# Designing a minibinder for a DUF1440 protein

The target is a DUF1440 domain-containing protein from Pseudonocardiaceae.

Target sequence: MVLQRIASEVGKGVFAGIGGTVAMTASSTAEMKLRGGKSSTTPAEALCTLLGVETLGETEKNRLTNLVHWSYGTGLGALRGLIAAGGIRGVKAAALFFGLVWGGEQLGLPALKVSPPITEWTGEMIASDVAHHLVYALGTTVGYELIQRG

Starting binder sequence: PKELVKKFFKKRAEEFEATEKDLKKIIKKYKDGDSPKDKKIVKVATILLAMAKVDKQQVKEVLKAL

This is the structural model for those sequences.
């Protein structure tokens, strides 16, 4: 019974992560269009660093970034499902999820040498990164609530 | 707005399909290499190919629901 409930919540969480991933893609794309910047390849670079593979060209890196971004965003939805299995919902769940995801990235990405530590960031970089991850966490939570109601 | 969402997910499916093709070419190119680098490339590309297949299936399931 407990394993079945955890599996059910994790499954709902993974599909809810689609909602968060789409939301964050939209907010990141909007920022790029307004500011003229480039999308990040950090998830792809983290994977390449972990496995030591540097053979990809720019087109393949961009496709890989999209793949890893999608896999990462939807996969982290499993964590949102675990939070729901613990009985936490609504805004509290979104806040906890954001803290775990964003906080984990601040430790993990510098450790993989694909991002400078947050101490080297400008305030603008921090604000932008926090905003997009909040969009992701809220989008995942909204996605979870929609699945739960349906 | 529903047609825009469908277009978005159809594009995602096409992108994952293209990624599968890229990764299959990489695996084929390096599968017979003996160097540790070649073996690592094949290993990583195989993992990424599995991820692309899963992500493509997720998108197809969403499209069925739309």
């Amino acid at each position: 019974m407990v394993l079945q409930r955890i599996a059910s919540e994790v499954g709902k969480g993974v599909f809810a992560g689609i909602g968060g991933t789409v939301a964050m893609t939209a907010s990141s794309t909007a920022e790029m269009k307004l500011r003229g910047g480039k999308s990040s390849t950090t998830p792809a670079e983290a994977l390449c660093t972990l496995l030591g593979v540097e053979t990809l060209g720019e087109t393949e890196k961009n496709r890989l970034t999209n793949l890893v971004h999608w896999s990462y965003g939807t996969g982290l939805g499993a964590l949102r499902g675990l939070i729901a299995a613990g009985g936490i919902r609504g805004v509290k769940a979104a806040a906890l999820f954001f803290g775990l995801v964003w906080g984990g990235e601040q430790l993990g990405l510098p450790a993989l040498k694909v991002s400078p530590p947050i101490t080297e960031w400008t305030g603008e970089m921090i604000a932008s990164d926090v905003a997009h991850h909040l969009v992701y966490a809220l989008g995942t939570t909204v996605g979870y609530e929609l699945i739960q109601r349906g | 707005p529903k047609e825009l969402v469908k277009k978005f997910f159809k594009k995602r499916a096409e992108e994952f399909e293209a990624t599968e093709k890229d990764l299959k070419k990489i695996i084929k190119k390096y599968k017979d290499g003996d160097s540790p680098k070649d073996k690592k490339i094949v290993k990583v590309a195989t993992i990424l190919l599995a991820m692309a297949k899963v992500d493509k299936q997720q998108v197809k399931e969403v499209l069925k629901a739309l």

All structures and changes in binding described here are computer predictions, not laboratory measurements.

## Trial 1

What do R12I, A18W and D22E do to the starting binder? Predicted affinity is far lower, so the starting design remains our baseline. In the binder's first helix, A18 rests against target R63 and D22 forms a salt bridge with it, while R12 grazes target N66 and W70. The variant cannot be placed reliably. A bulky tryptophan and a longer acid may disturb the fit around target R63.

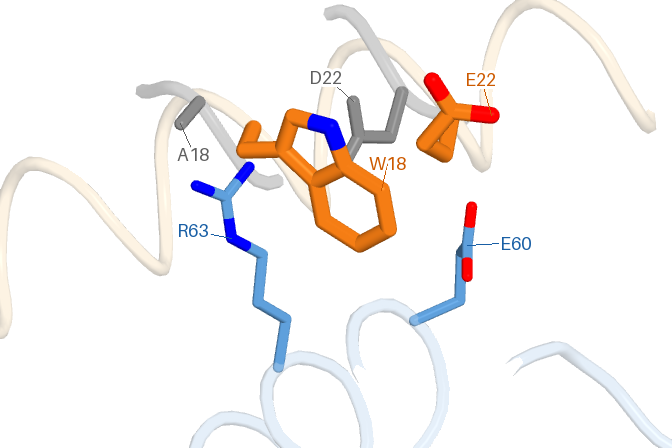
A18W and D22E beside target E60 and R63, with old side chains in gray, new ones in orange and target residues in blue. The close-ups each come from a single predicted structure, whose polar contacts are dashed; the description keeps to bonds found in a majority of the models.

## Trial 2

How about F9Y, L48Y and V59M? The predicted effect is negative, and the baseline stays. Binder Y9 keeps target I18 but loses W70, Y48 trades target L67 for L47, and M59 adds target I18. Binder D55 and Q58 also lose contacts with target W70. The tyrosine hydroxyls may suit these greasy surfaces poorly, though no change is tested alone.

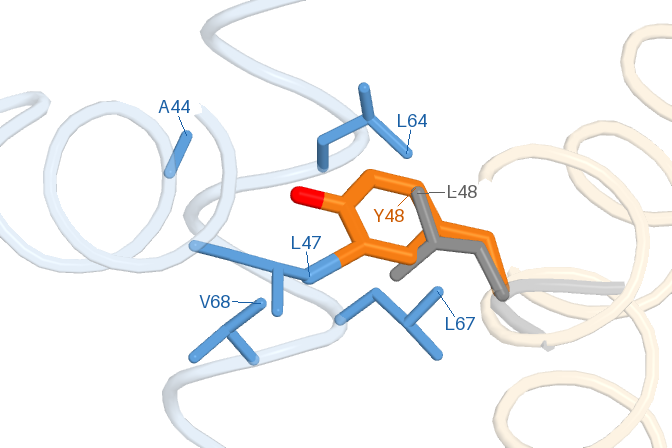
L48Y among target L47, L64 and L67.

## Trial 3

Suppose we make A18F, I41K and A52L instead? Predicted affinity is lower, so none is kept. Binder positions 18 and 52 retain their partners, target R63 and L67 respectively, while position 41 moves from target V53 to L51. New contacts form elsewhere, but binder F16 loses both target L67 and W70. Perhaps larger side chains nearby displace its ring.

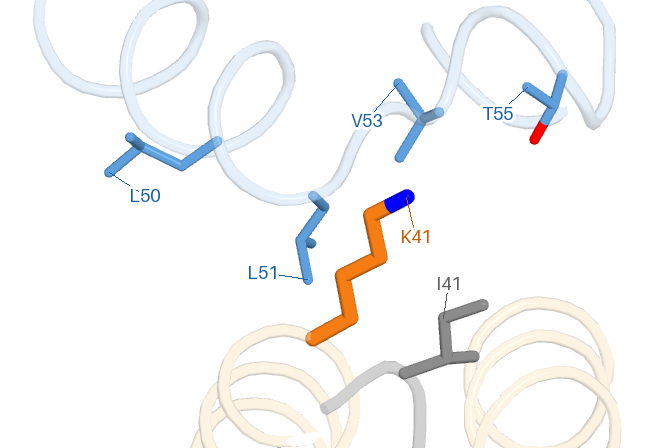
I41K near target L50, L51 and V53.

## Trial 4

What follows from R12E, K40R and Q58V? Predicted affinity is about the same, and the baseline stands. Binder E12 hydrogen-bonds to target N66 and W70, which arginine only brushed, and R40 bonds to the backbone of target L50. Binder position 58 exchanges a hydrogen bond to target W70 for nonpolar contact with F15 and I18. Since binder V59 also leaves target W70, gains and losses may cancel.

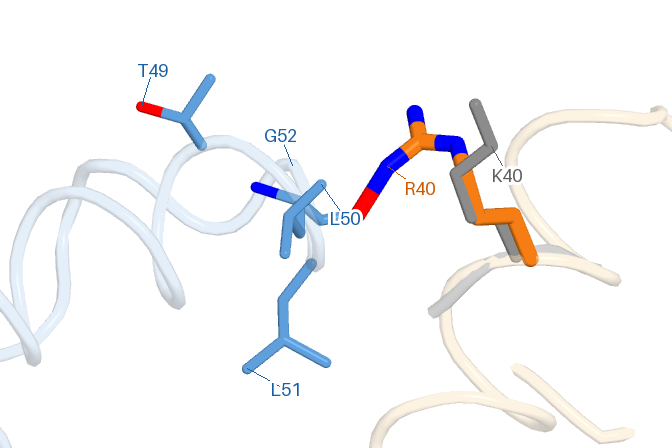
K40R near target L50 and L51, with the old binder laid onto the new pose.

## Trial 5

Where do R12K, E15I and V44A take us? The predicted effect is neutral, so we keep the baseline. Binder K12 hydrogen-bonds to target N66 and leans on W70, while binder I15 settles against target R63 and N66, all previously faint contacts. Alanine at binder position 44 still reaches target L51. Added contacts evidently need not raise predicted affinity.

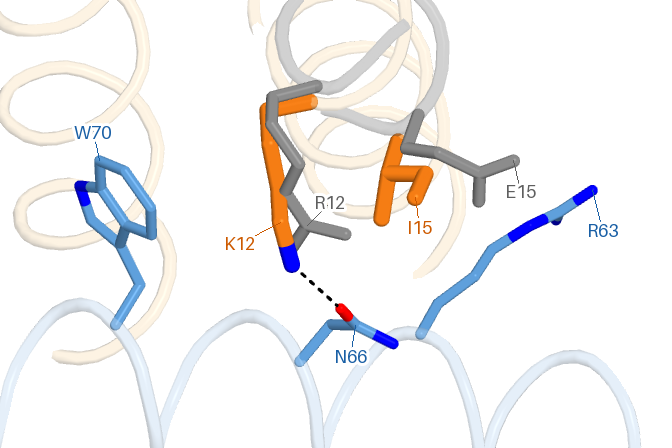
R12K and E15I facing target R63, N66 and W70.

## Trial 6

What happens when A52L is paired with E61R? The predicted effect is negative, and both are dropped. Binder L52 touches target L67 as alanine did, and position 61 still only skims target F15. Binder F16 loses target L67, however, and Q58 loses its bond to target W70. Both designs with A52L separate that ring from target L67, suggesting that position 52 should stay small.

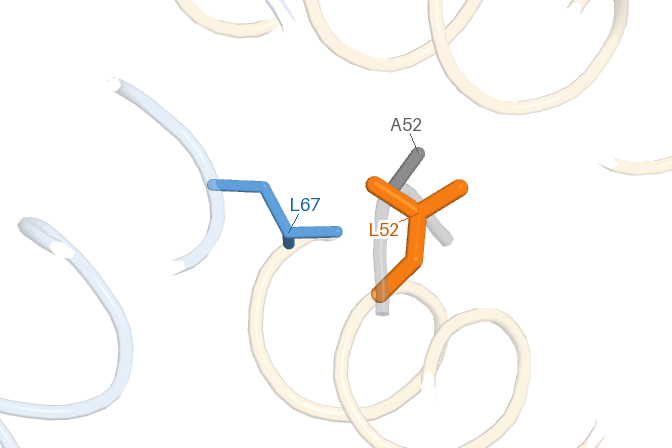
A52L next to target L67.

## Trial 7

How does the binder respond to F8M and V62N? Predicted affinity is lower, leaving the baseline in place. Binder F8 lies against target V22, and V62 sits at the edge of target I18. The variant's pose is too uncertain to read. Losing a rigid ring, or putting a polar amide beside a hydrophobic patch, could each be costly.

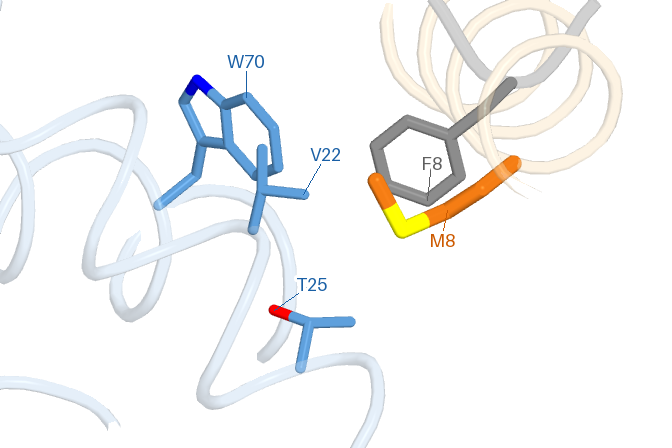
F8M near target V22, T25 and W70.

## Trial 8

What would you expect from F16W, T19E and Q58I? The predicted effect is strongly negative, and nothing carries forward. In the baseline, binder F16 contacts target L67 and W70, T19 lies near target R63 and L67, and Q58 bonds to target W70. No dependable arrangement emerges for the variant. Tryptophan may be too large here, or glutamate unwelcome beside the target's leucine.

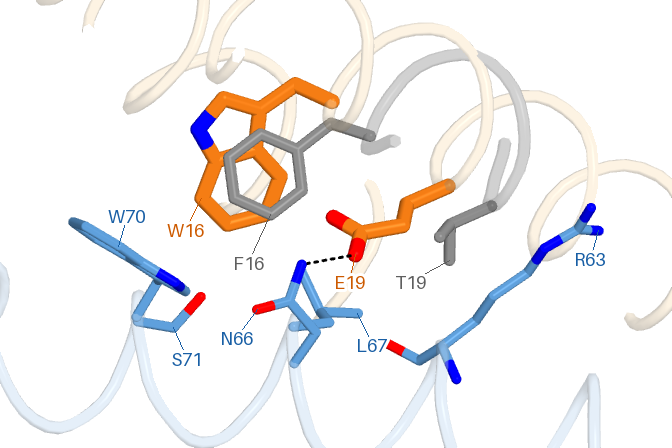
F16W and T19E beside target R63, L67 and W70.

## Trial 9

And if we try F16A, L48A and A52R? Predicted affinity is much lower, so the baseline holds. All three original side chains touch target L67, with binder F16 also reaching target W70 and L48 reaching target L64. The new contacts cannot be trusted, but stripping away two hydrophobic groups and inserting a charge plausibly dismantles this cluster.

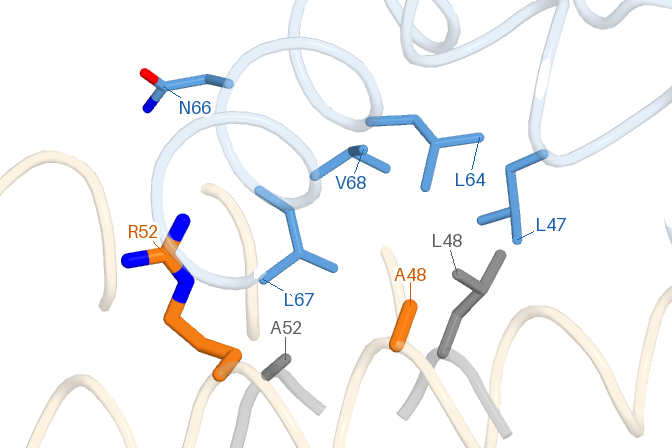
L48A and A52R around target L47, L64 and L67.

## Trial 10

What comes of F9L with M51L? Predicted affinity is higher, and this becomes the baseline. Binder L9 keeps target W70 but releases I18, and binder L51 rests on target S71, which methionine only grazed. Elsewhere, binder F8, E15 and V62 gain target T25, R63 and I18 respectively, while binder L48 loses target L67. The helices may seat better overall, but we cannot credit either change alone.

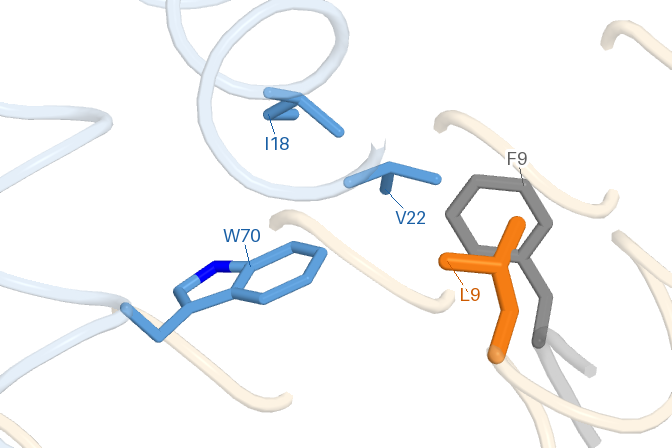
F9L near target I18, V22 and W70.

## Trial 11

How do F8M and R12Q fare on this baseline? Predicted affinity is essentially unchanged, and neither is adopted. Binder M8 keeps target V22 and T25 and adds A26. Binder Q12 hydrogen-bonds to target N66 and W70, where arginine simply touched N66. Meanwhile binder E15 loses its own bond to target N66, so one polar partner may just be replacing another.

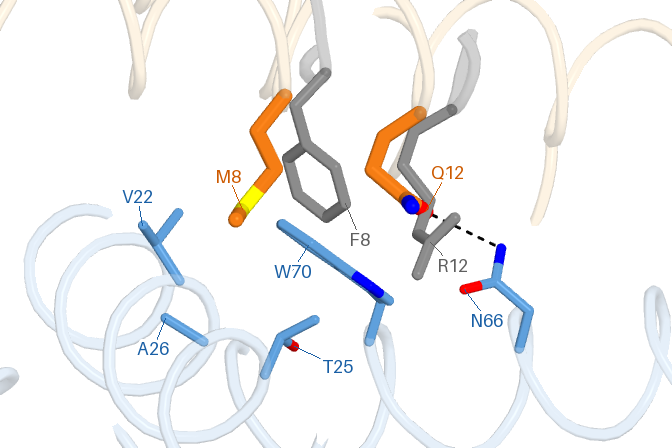
F8M and R12Q with target V22, T25, A26, N66 and W70.

## Trial 12

What about I41V and Q58L, both in the second helix? The predicted effect is negative, so the baseline is retained. Binder V41 meets target L51 and V53 more fully than isoleucine did. Binder L58 reaches target F15 but gives up glutamine's hydrogen bonds to target W70 and T74, and neighbouring D55 loses contact with target L67 and W70. These losses may outweigh the new packing.

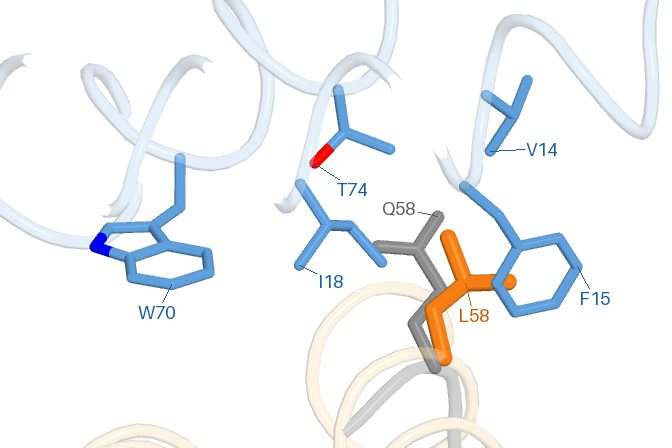
Q58L among target F15, W70 and T74.

## Trial 13

What if Q58L comes with V5L and K10R? Predicted affinity is again lower, and the changes are discarded. Binder L5 gains target V22, while position 10 stays off the interface. Binder L58 once more swaps hydrogen bonds for target F15. As the change shared with the previous trial, Q58L is the likely liability in this background.

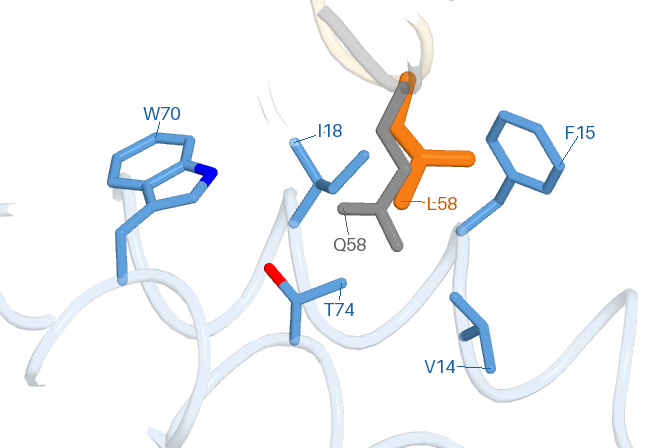
Q58L with target V14, F15, I18, W70 and T74.

## Trial 14

Which way do E15K, L48F and L51R move the design? The predicted effect is sharply negative, and we keep the baseline. There, binder E15 touches target R63 and bonds to N66, while binder L48 and L51 meet target L47 and S71 respectively. Without a credible pose for the variant, we can only suspect repulsion between the lysine and target R63, or crowding by the larger side chains.

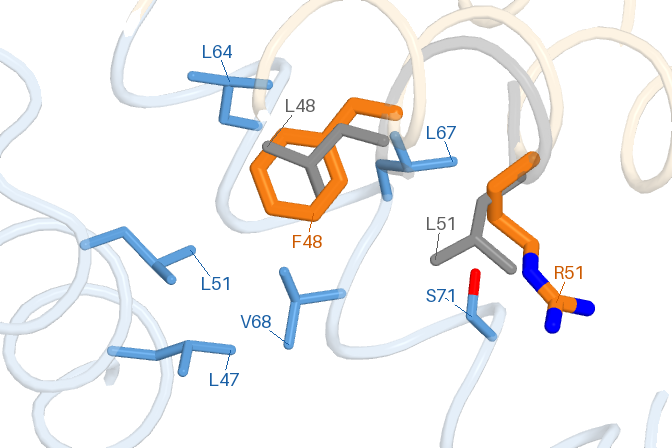
Binder L48F and L51R near target L47, L67 and S71.

## Trial 15

What do you make of E15N, F16W and T19Q? Predicted affinity falls far lower, so all are set aside. The original residues face the target stretch carrying R63, N66, L67 and W70, and the variant's position is unresolved. Both designs containing F16W fare badly, which hints at limited room, although both also change binder T19.

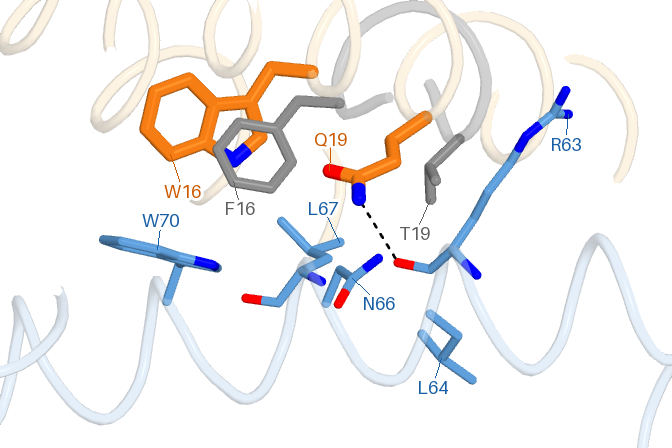
T19Q and F16W facing target R63, N66, L67 and W70.

## Trial 16

How does the combination of R12Q, D55L and Q58L turn out? The predicted effect is positive, giving a new baseline. Binder Q12 now lies against target W70 and hydrogen-bonds to it. Binder L55 gives up aspartate's bonds to target S71 but nestles against target W70, S71 and T74. Binder L58 trades its polar bonds for target F15 and I18.

Q58L accompanied losses earlier, so context seems to matter. Leucines one helical turn apart may form a continuous hydrophobic surface with no acid to bury, while binder Q12 takes over the bond to target W70.

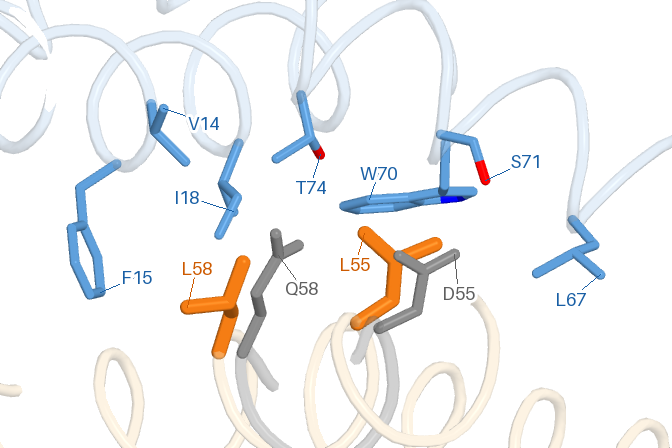
D55L and Q58L against target F15, I18, W70, S71 and T74.

## Trial 17

What is the effect of F16V, Y30A and L58S? Predicted affinity is far lower, and the baseline is unchanged. Binder V16 no longer holds target L67 and W70, A30 loses target V53, and S58 only skims target F15 and I18. Shrinking all three side chains removes hydrophobic contact along the interface, which probably explains the drop, though their shares are unknown.

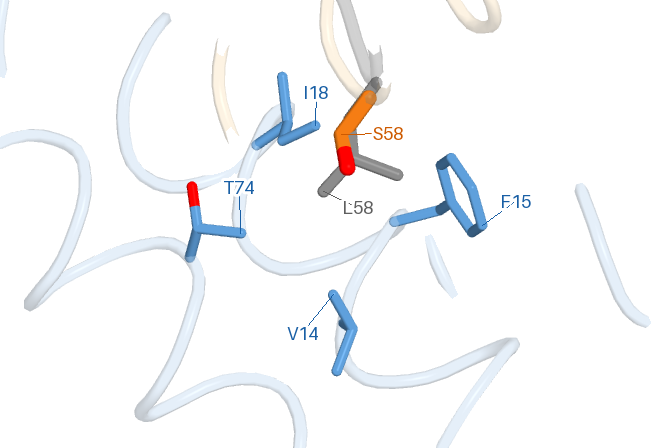
L58S near target F15, I18 and T74.

## Trial 18

Where do P1G, K2R and L51M leave us? Predicted affinity is higher, and all three are kept. Binder positions 1 and 2 have no lasting target contact before or after. Binder position 51, restored to methionine, still only brushes target L67 and S71. Binder L9 regains target W70 while L58 loses target I18. These contacts do not explain the gain.

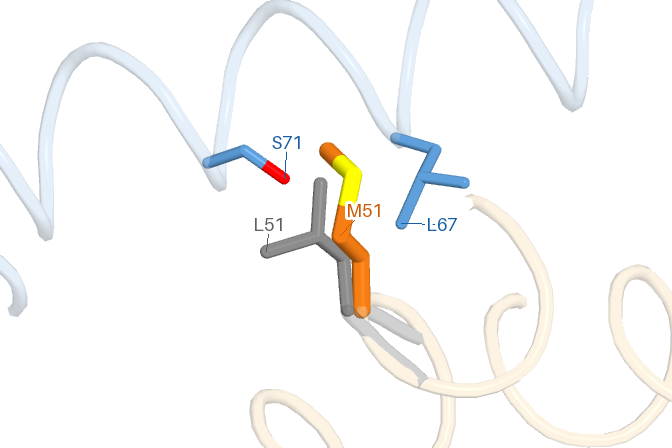
Binder L51M beside target L67 and S71.

## What the target wants

The design from trial 18 is the overall best, with far higher predicted affinity than the start and a confidently modelled interface. It carries P1G, K2R, F9L, R12Q, D55L and Q58L.

Final binder sequence: GRELVKKFLKKQAEEFEATEKDLKKIIKKYKDGDSPKDKKIVKVATILLAMAKVLKQLVKEVLKAL

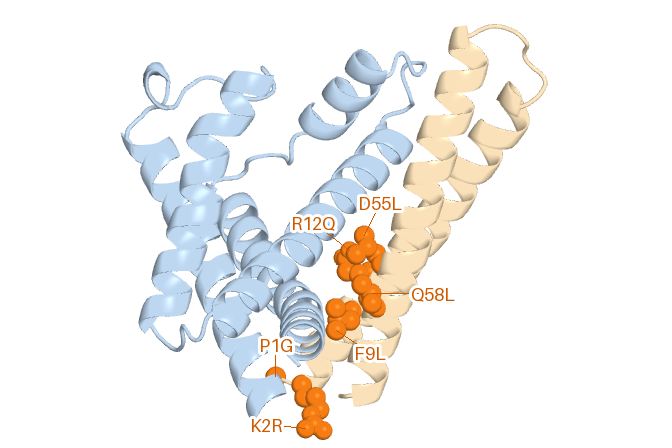
The final complex, with the target pale blue, the binder pale orange and side chains that differ from the start as orange spheres.

The predictions favor a hydrophobic face centred on target L67 and W70. Binder F16 spans both, L48 and a small A52 flank the leucine, and F8 and L9 meet the tryptophan. Binder L55 and L58 extend this face toward target T74 and F15, and are favored together with Q12, whose amide hydrogen-bonds to target N66 and W70. At the margins, the best design keeps binder D22 paired with target R63, and aliphatic I41, V44 and V62 against target V53, L51 and I18 respectively.

Because the changes came in groups, the cautions are inferences. The predictions disfavor designs that enlarge or shrink binder F16, enlarge A18 or A52, or replace L48 with alanine or an aromatic residue. At binder position 58, they disfavor designs with serine, and favor leucine only when it is accompanied by glutamine at 12 and leucine at 55.